Client: The target is the flagellar protein FlgC from an unclassified Nitrospira: MKPIGNQVPHSPDRYVSRQGAIGYLTKSLEAKPDKEPPWRHLMIGAIHSALSGLTAFSRQIEVTAHNVANVNTDGFKKSHVELVSVETGGVLPVVRKDDSAGPTVLRDNGYGPAKVELSNVDLGEEAVNQIIGQRGFEANIQALKTANDMLGSILDIKK

The starting design is a 75-residue minibinder: SKAEIKMLKQILIELANYKAALERILSRYYDALPETFRNALKEAIAEVEDLMEKTEEDLPEEEVKEALEEAAEAQ

Computed backbone of the complex, before any changes:
Amino acid sequence: MKPIGNQVPHSPDRYVSRQGAIGYLTKSLEAKPDKEPPWRHLMIGAIHSALSGLTAFSRQIEVTAHNVANVNTDGFKKSHVELVSVETGGVLPVVRKDDSAGPTVLRDNGYGPAKVELSNVDLGEEAVNQIIGQRGFEANIQALKTANDMLGSILDIKK
Amino acid sequence: SKAEIKMLKQILIELANYKAALERILSRYYDALPETFRNALKEAIAEVEDLMEKTEEDLPEEEVKEALEEAAEAQ
């Protein structure tokens, strides 16, 4: 099989998913597992796609957690995730540091007032990024569950 | 068949890697994460574990052991 299936979605999965919640009780799937059915390759591709998406959003979630954990670390510079397009048609999460200045305050360290630069973490921005990351993560979990349920049904029919 | 075993083994390796990544995030940042997010991670870990269990049921024990050892080395 050439690697064409990863670049262009094929219709076999659509036919199965188009059963439209009809509830036909004999949805023994359309194919028999006595040969390598074409949808197995597409289901594996769907699982890999969902896992790849989990990686991207897991990275964003981790970066946000790290920023929040350091909101009270003087001089800390937050990071953010940029998605970089790759020629193979996907994206790669790249972590970049944001070196913008944090607020400066006067603090008495036992030797009189001294200027201290606080972290540049903005909890409001981190909260928004957390919601976006969590939403994306949850969407990929659902995609993974759906793909695995379809694959599991195929495996259960086999022998 | 041999092709099916190879496929299931690869899926199991990928699932094990993702479980480890999720567990690491939860463990490393537990106190920094909101409770709702901690719960979402725990749910995701449970779903990955369920998928791993289903995959393991269709593999010989030897292949399961090899897949999990390979995943552990890759972390």
């Amino acid at each position: 099989m050439k690697p064409i299936g990863n670049q262009v979605p094929h219709s076999p999965d659509r036919y199965v998913s188009r059963q439209g919640a009809i509830g036909y009780l004999t949805k023994s799937l359309e194919a028999k597992p006595d040969k390598e059915p074409p949808w197995r390759h597409l289901m594996i591709g769907a699982i890999h796609s969902a896992l790849s998406g989990l990686t991207a959003f897991s990275r964003q979630i981790e970066v946000t957690a790290h920023n929040v954990a350091n909101v009270n670390t003087d001089g800390f510079k937050k990071s953010h995730v940029e998605l970089v397009s790759v020629e193979t048609g996907g994206v790669l999460p790249v972590v970049r540091k944001d070196d913008s200045a944090g607020p400066t305050v006067l603090r008495d360290n036992g030797y009189g007032p001294a200027k201290v630069e606080l972290s540049n973490v903005d909890l409001g921005e981190e909260a928004v990024n957390q919601i976006i990351g969590q939403r994306g993560f949850e969407a990929n979990i659902q995609a993974l569950k759906t793909a695995n349920d379809m694959l599991g049904s195929i495996l259960d029919i086999k022998k | 068949s041999k092709a099916e075993i190879k496929m299931l083994k690869q899926i199991l390796i990928e699932l094990a890697n993702y479980k480890a990544a999720l567990e690491r995030i939860l463990s490393r940042y537990y106190d920094a994460l909101p409770e709702t997010f901690r719960n979402a991670l725990k749910e995701a870990i449970a779903e990955v574990e369920d998928l791993m269990e289903k995959t393991e049921e269709d593999l010989p024990e030897e292949e399961v052991k090899e897949a999990l050892e390979e995943a552990a080395e890759a972390q």

Where does it sit?

Consultant: Its two helices lie along a helical face of the target, covering a greasy strip that includes Ile47, Leu51, Phe137 and Leu144, bordered by polar residues such as Glu62 and Lys145. Every structure and change in binding here is computed, not measured. Each trial is compared with the baseline, the best design so far.

Client: Judge the T36S variant: does predicted binding drop?

Consultant: No, it holds steady. In the binder's second helix, Thr36 grazes target Gln134, while serine grazes Gln130. Neither makes a firm contact, and the baseline stays.

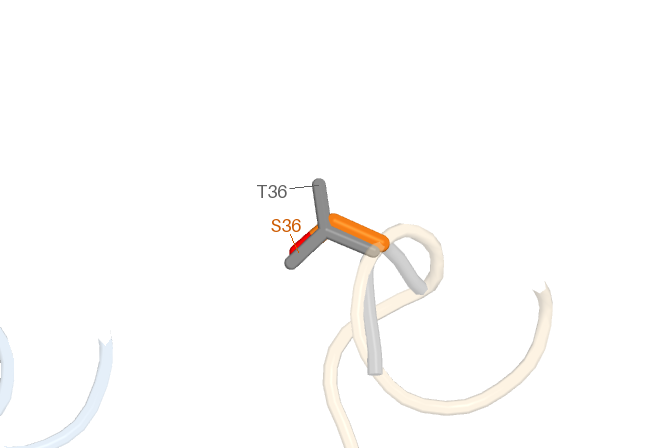
T36S, with the old side chain gray and the new one orange; target residues are blue in close-ups, but none is near enough here. Here and below, any dashes link polar atoms that lie close in one sampled model; the text follows the consensus of the predictions, so the two can differ.

Client: Is A32M a predicted improvement over the baseline?

Consultant: No, it's on par. At the end of the first helix, methionine reaches target Ala65 as well as Ala69, which alanine already touches. The binder shifts and its Leu33 leaves Ala65, so one contact may simply replace another.

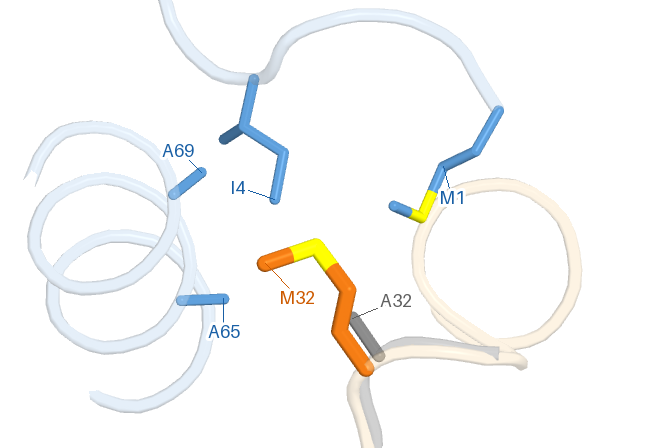
A32M with target Ala65 and Ala69.

Client: Does E47V cost us anything in modelled binding?

Consultant: No cost; binding holds. Binder Glu47 forms a salt bridge with target Lys145. Valine gives that up but rests against Leu144 and Lys145 in a shifted pose, so nonpolar contact may compensate.

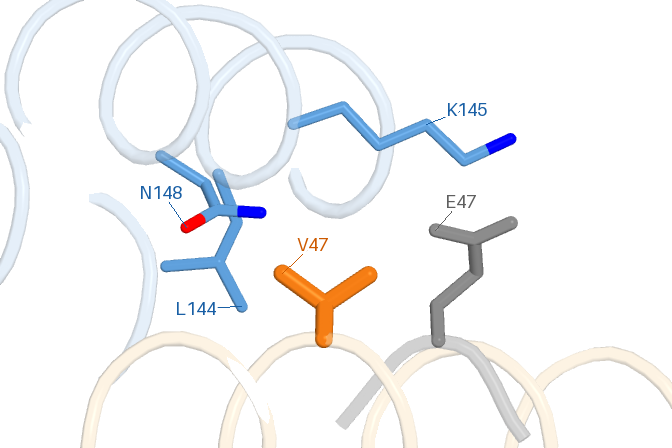
E47V with target Leu144, Lys145 and Asn148.

Client: Is predicted binding gained or reduced with L41F?

Consultant: Neither; it's unchanged. Binder Leu41 has no lasting contact, whereas phenylalanine meets target Ser58, Ile61 and Phe137. The binder moves and its Tyr18 trades away its original hydrogen bonds, perhaps offsetting the new packing.

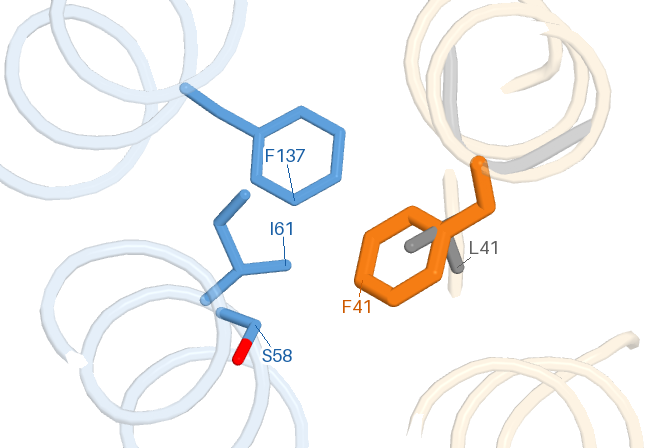
L41F with target Ser58, Ile61 and Phe137.

Client: Judge E4N: does predicted binding drop?

Consultant: No, it holds steady. Near the binder's N-terminus, Glu4 pairs with target Arg40 and Lys158. Neutral asparagine cannot form salt bridges, but the variant's placement is too uncertain to say what it does instead.

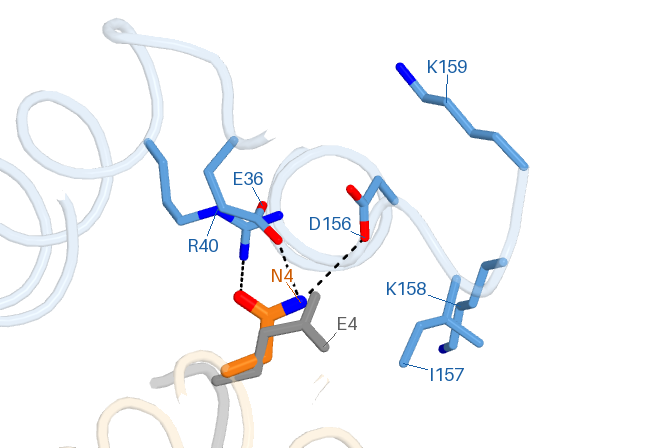
E4N with nearby target residues, including Arg40 and Lys158.

Client: Is R28K a predicted improvement?

Consultant: No, it's on par. Binder Arg28 forms a salt bridge with target Glu62, while lysine keeps the charge but finds no regular partner. That bridge appears to contribute little.

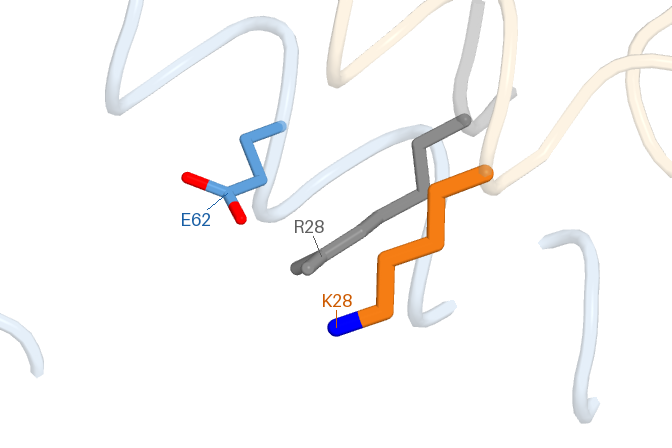
R28K with target Glu62.

Client: Does L41F+L51A cost us any modelled binding?

Consultant: No cost; binding holds. Phe41 now lies against target Leu54 and Phe137. Binder Leu51 contacts target Leu144 and Asn148, whereas alanine only brushes Leu155 as the pose moves. Since L41F alone is neutral, the leucine may be adding little.

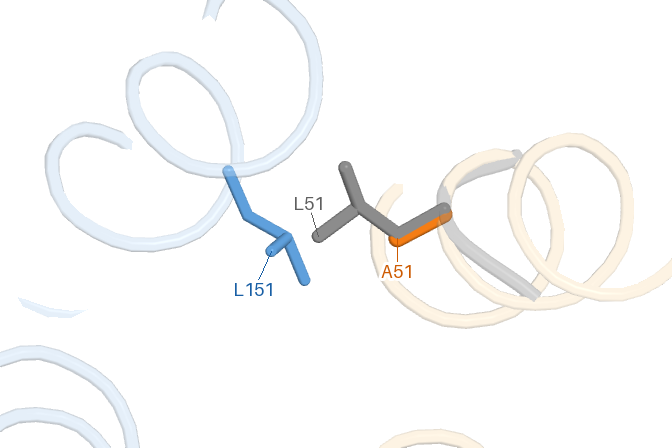
L51A with target Leu151.

Client: Is predicted binding gained or reduced with L33A+L41M?

Consultant: Reduced. Leu33, in the binder's loop, leans on target Ala65, while Leu41 has no stable partner. The variant cannot be placed reliably. Trimming Leu33 might loosen the turn between the helices, but either substitution could be responsible.

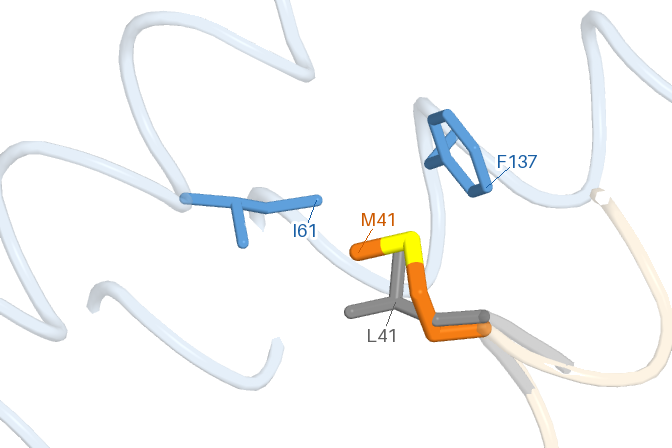
L41M, overlaid on the earlier pose, with target Ile61 and Phe137.

Client: Judge Y18F+R28Y: does predicted binding drop?

Consultant: No, it holds steady. Binder Tyr18 hydrogen-bonds to target Thr55 and the backbone of target Leu51. Phenylalanine loses those bonds but still contacts target Leu51, Leu54 and Thr55. Tyr28 forfeits the bridge to Glu62. These polar links look dispensable, and the starting design remains the baseline.

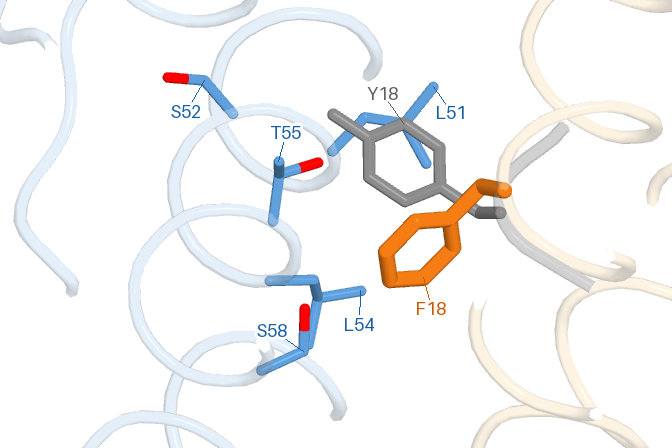
Y18F with target Leu51, Leu54 and Thr55.

Client: Is P34G a predicted improvement?

Consultant: No, it's on par. The binder's loop proline rests on target Gln130, and glycine lets go of it. The turn apparently tolerates both that loss and a more flexible backbone.

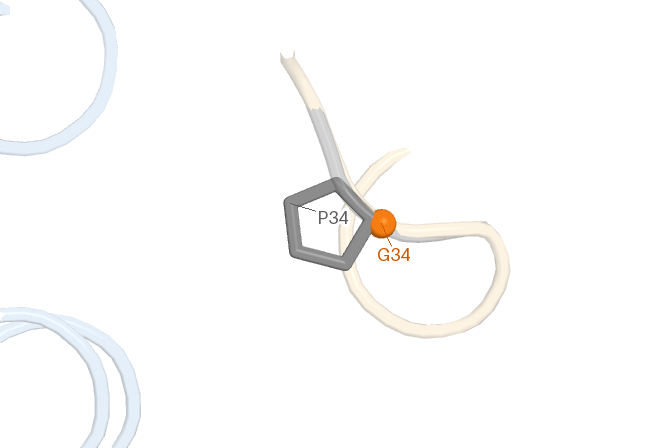
P34G, with no target residue near enough to draw.

Client: Does Y18Q+T36S cost us any modelled binding?

Consultant: No, it gains binding, and becomes the baseline. Gln18 retains contact with target Leu51 and Leu54 and a hydrogen bond to Thr55, but loses tyrosine's bond to the backbone. Ser36 hydrogen-bonds to target Gln134, which threonine only skims. The binder resettles, bringing its Leu15 onto target Leu51 and its Phe37 onto Phe137. T36S alone is neutral, so removing the ring probably matters, though the two may cooperate.

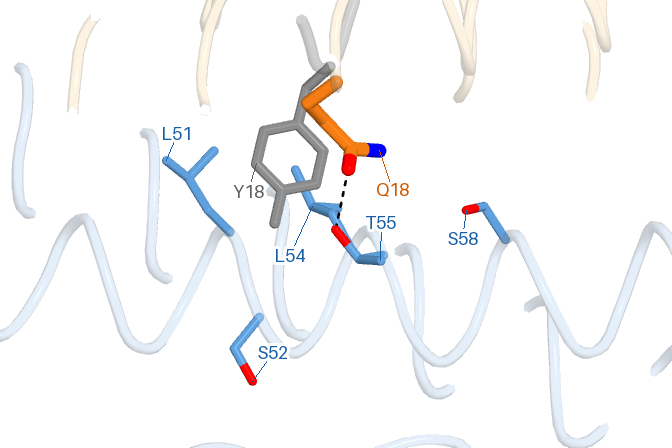
Y18Q with target Leu51, Leu54 and Thr55.

Client: Is predicted binding gained or reduced with A40I?

Consultant: Neither; it's unchanged. Binder Ala40 sits lightly against target Phe137, Glu138 and Ile141. Isoleucine meets Gln134 instead, while binder Phe37 slips off Phe137 and Glu43 loses its bridge to Lys145. The extra bulk seems only to rearrange contacts.

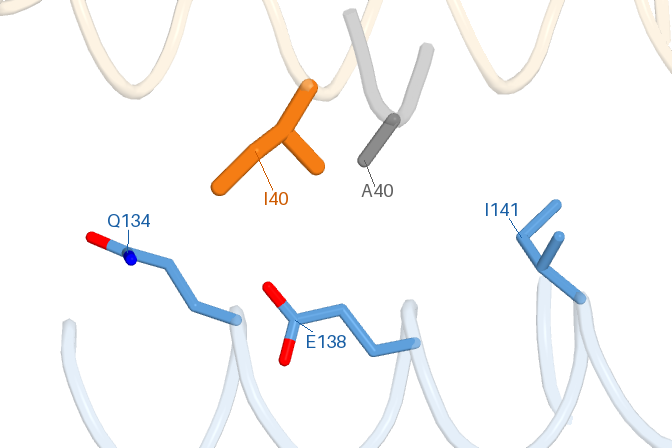
A40I with target Gln134, Glu138 and Ile141.

Client: Judge P34I: does predicted binding drop?

Consultant: Yes, it drops sharply. Binder Pro34 only grazes target Gln130 in this baseline, and the isoleucine variant has no dependable pose. Glycine is tolerated in the starting design, so the trouble may be a bulky, branched residue in the turn more than the loss of proline.

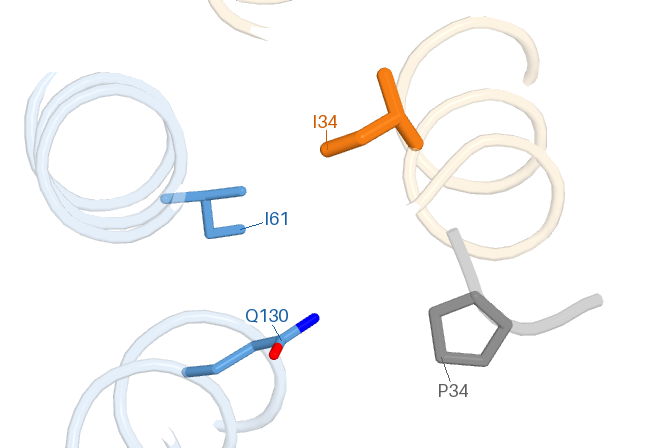
P34I, overlaid on the earlier pose, with target Ile61 and Gln130.

Client: Is I25H a predicted improvement?

Consultant: No, it's on par. Binder Ile25 touches target Ser58 and Glu62, and histidine keeps only Glu62. Meanwhile, binder Glu14 picks up target His48 and Leu51, which may balance the loss.

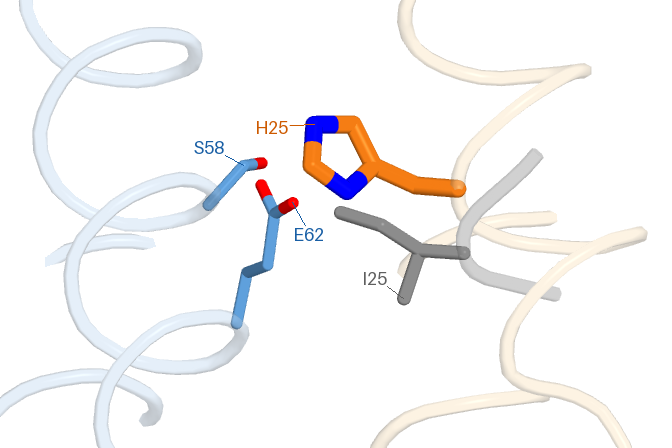
I25H with target Ser58 and Glu62.

Client: Does L51F cost us any modelled binding?

Consultant: No, it gains binding, and is carried forward. Like leucine, the binder's Phe51 contacts target Leu144 and Asn148, but it also reaches Ile47, Ala147 and Leu151. The ring plausibly fills a largely hydrophobic hollow that leucine underfills, which would also explain why alanine costs nothing evident in the earlier pair.

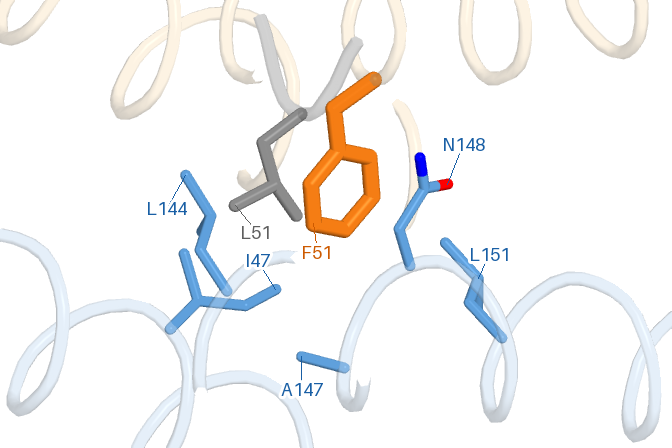
L51F with target Ile47, Leu144, Ala147, Asn148 and Leu151.

Client: Is predicted binding gained or reduced with L15S+F37S?

Consultant: Greatly reduced. Binder Phe37 covers target Ser58, Ile61 and Phe137, whereas serine hydrogen-bonds to Gln130 and Gln134. Position 15 touches the target only lightly with either residue. The pose shifts, and binder Met7 leaves Trp39 and Arg40. The new bonds probably cannot repay the lost ring, though losing Leu15 could also weaken the binder's core.

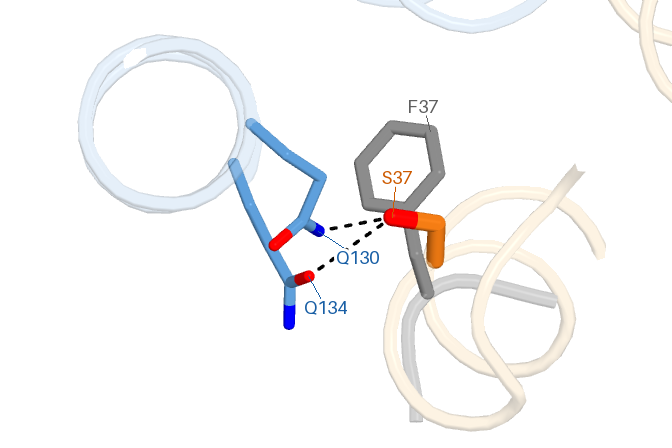
F37S with target Gln130 and Gln134.

Client: Judge Y29I+S36V: does predicted binding drop?

Consultant: Yes, it drops. Binder Tyr29 lies against target Glu62, while isoleucine moves to Ala65 and Ala69. Valine has no hydroxyl to continue Ser36's hydrogen bond to Gln134. Either loss could matter, as could the accompanying shift in pose.

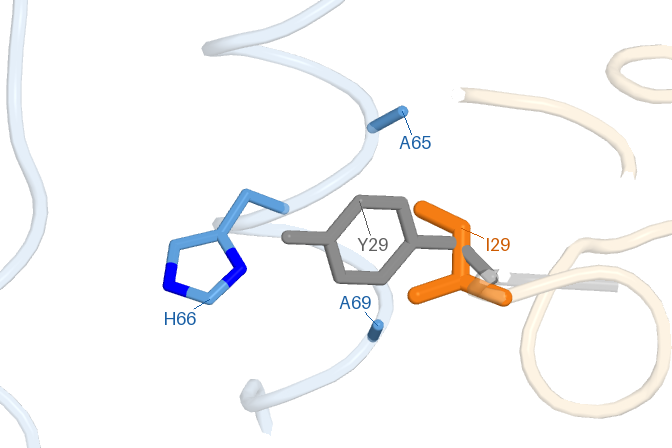
Y29I with target Ala65, His66 and Ala69.

Client: Is L33D+D50N a predicted improvement?

Consultant: No, it's a big step backward. Binder Leu33 skims target Glu62, and Asp50 hydrogen-bonds to Asn148. The variant's pose is unresolved. Asparagine could still make such a bond, whereas aspartate puts a negative charge near Glu62. That makes L33D my suspect, though neither is tried alone.

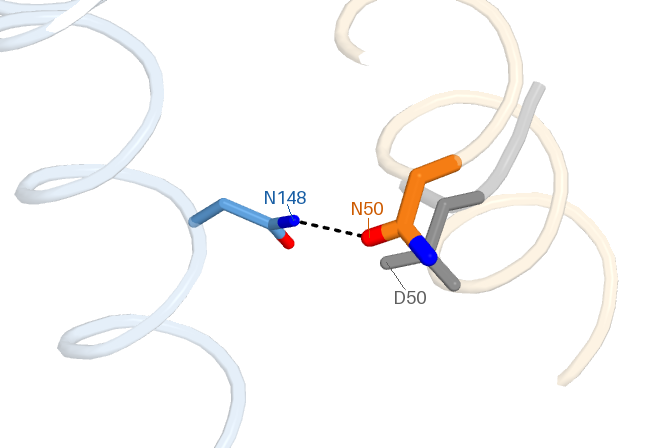
D50N with target Asn148.

Client: Does Q18S cost us any modelled binding?

Consultant: No, it gains a great deal, and becomes the baseline. Serine keeps glutamine's contact with target Leu51 but drops the hydrogen bond to Thr55. Elsewhere, binder Phe37 gains a backbone hydrogen bond with Gln134. The contacts don't explain so large a gain. A small side chain may let the helices sit closer, which fits the trend from tyrosine and phenylalanine through glutamine to serine.

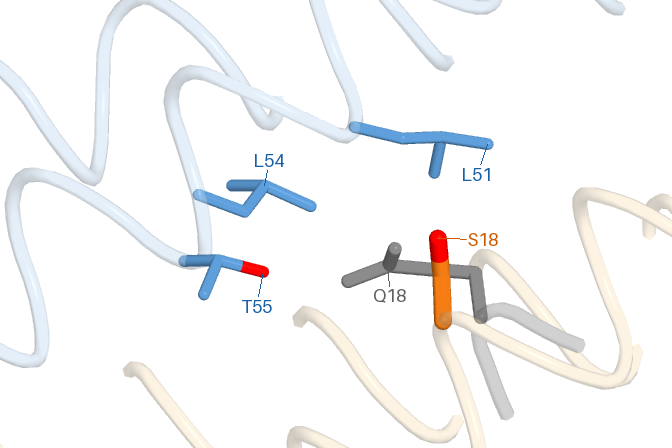
Q18S with target Leu51, Leu54 and Thr55.

Client: Which design is best overall?

Consultant: That one, carrying Y18S+T36S+L51F relative to the start. It is predicted to bind far better, with a confidently modelled interface.

Its sequence is: SKAEIKMLKQILIELANSKAALERILSRYYDALPESFRNALKEAIAEVEDFMEKTEEDLPEEEVKEALEEAAEAQ

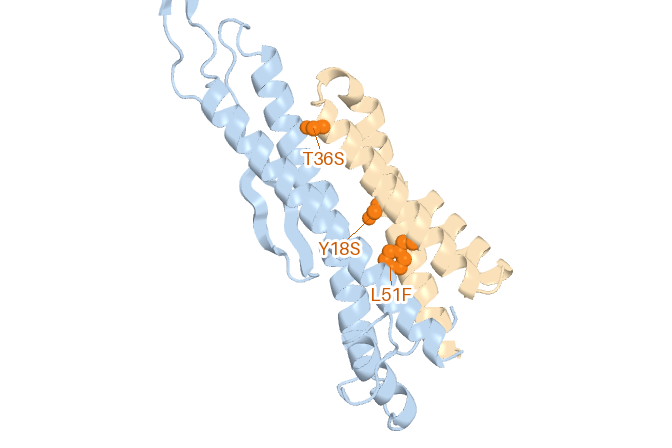
The final complex, with the target pale blue, the binder pale orange and the changed side chains as orange spheres.

Client: What does this target want from a binder?

Consultant: The predictions favor hydrophobic coverage of its greasy strip, with bulk in the right places. Binder position 51 prefers an aromatic ring reaching target Ile47, Leu144 and Leu151, while position 18, opposite target Leu51, prefers something small. Keep Phe37 against target Ile61 and Phe137, and Ser36 bonding to Gln134, although that evidence comes from paired substitutions. Binder Met7, Leu8, Ile11, Leu15 and Leu22 complete the modelled nonpolar face.

The starting salt bridges at binder positions 4, 28 and 47 look individually expendable, and extra bulk at 32, 40 or 41 brings no predicted gain. Avoid isoleucine at 34, be wary of replacing Leu33 or Tyr29, and don't trade hydrophobic packing for hydrogen bonds alone.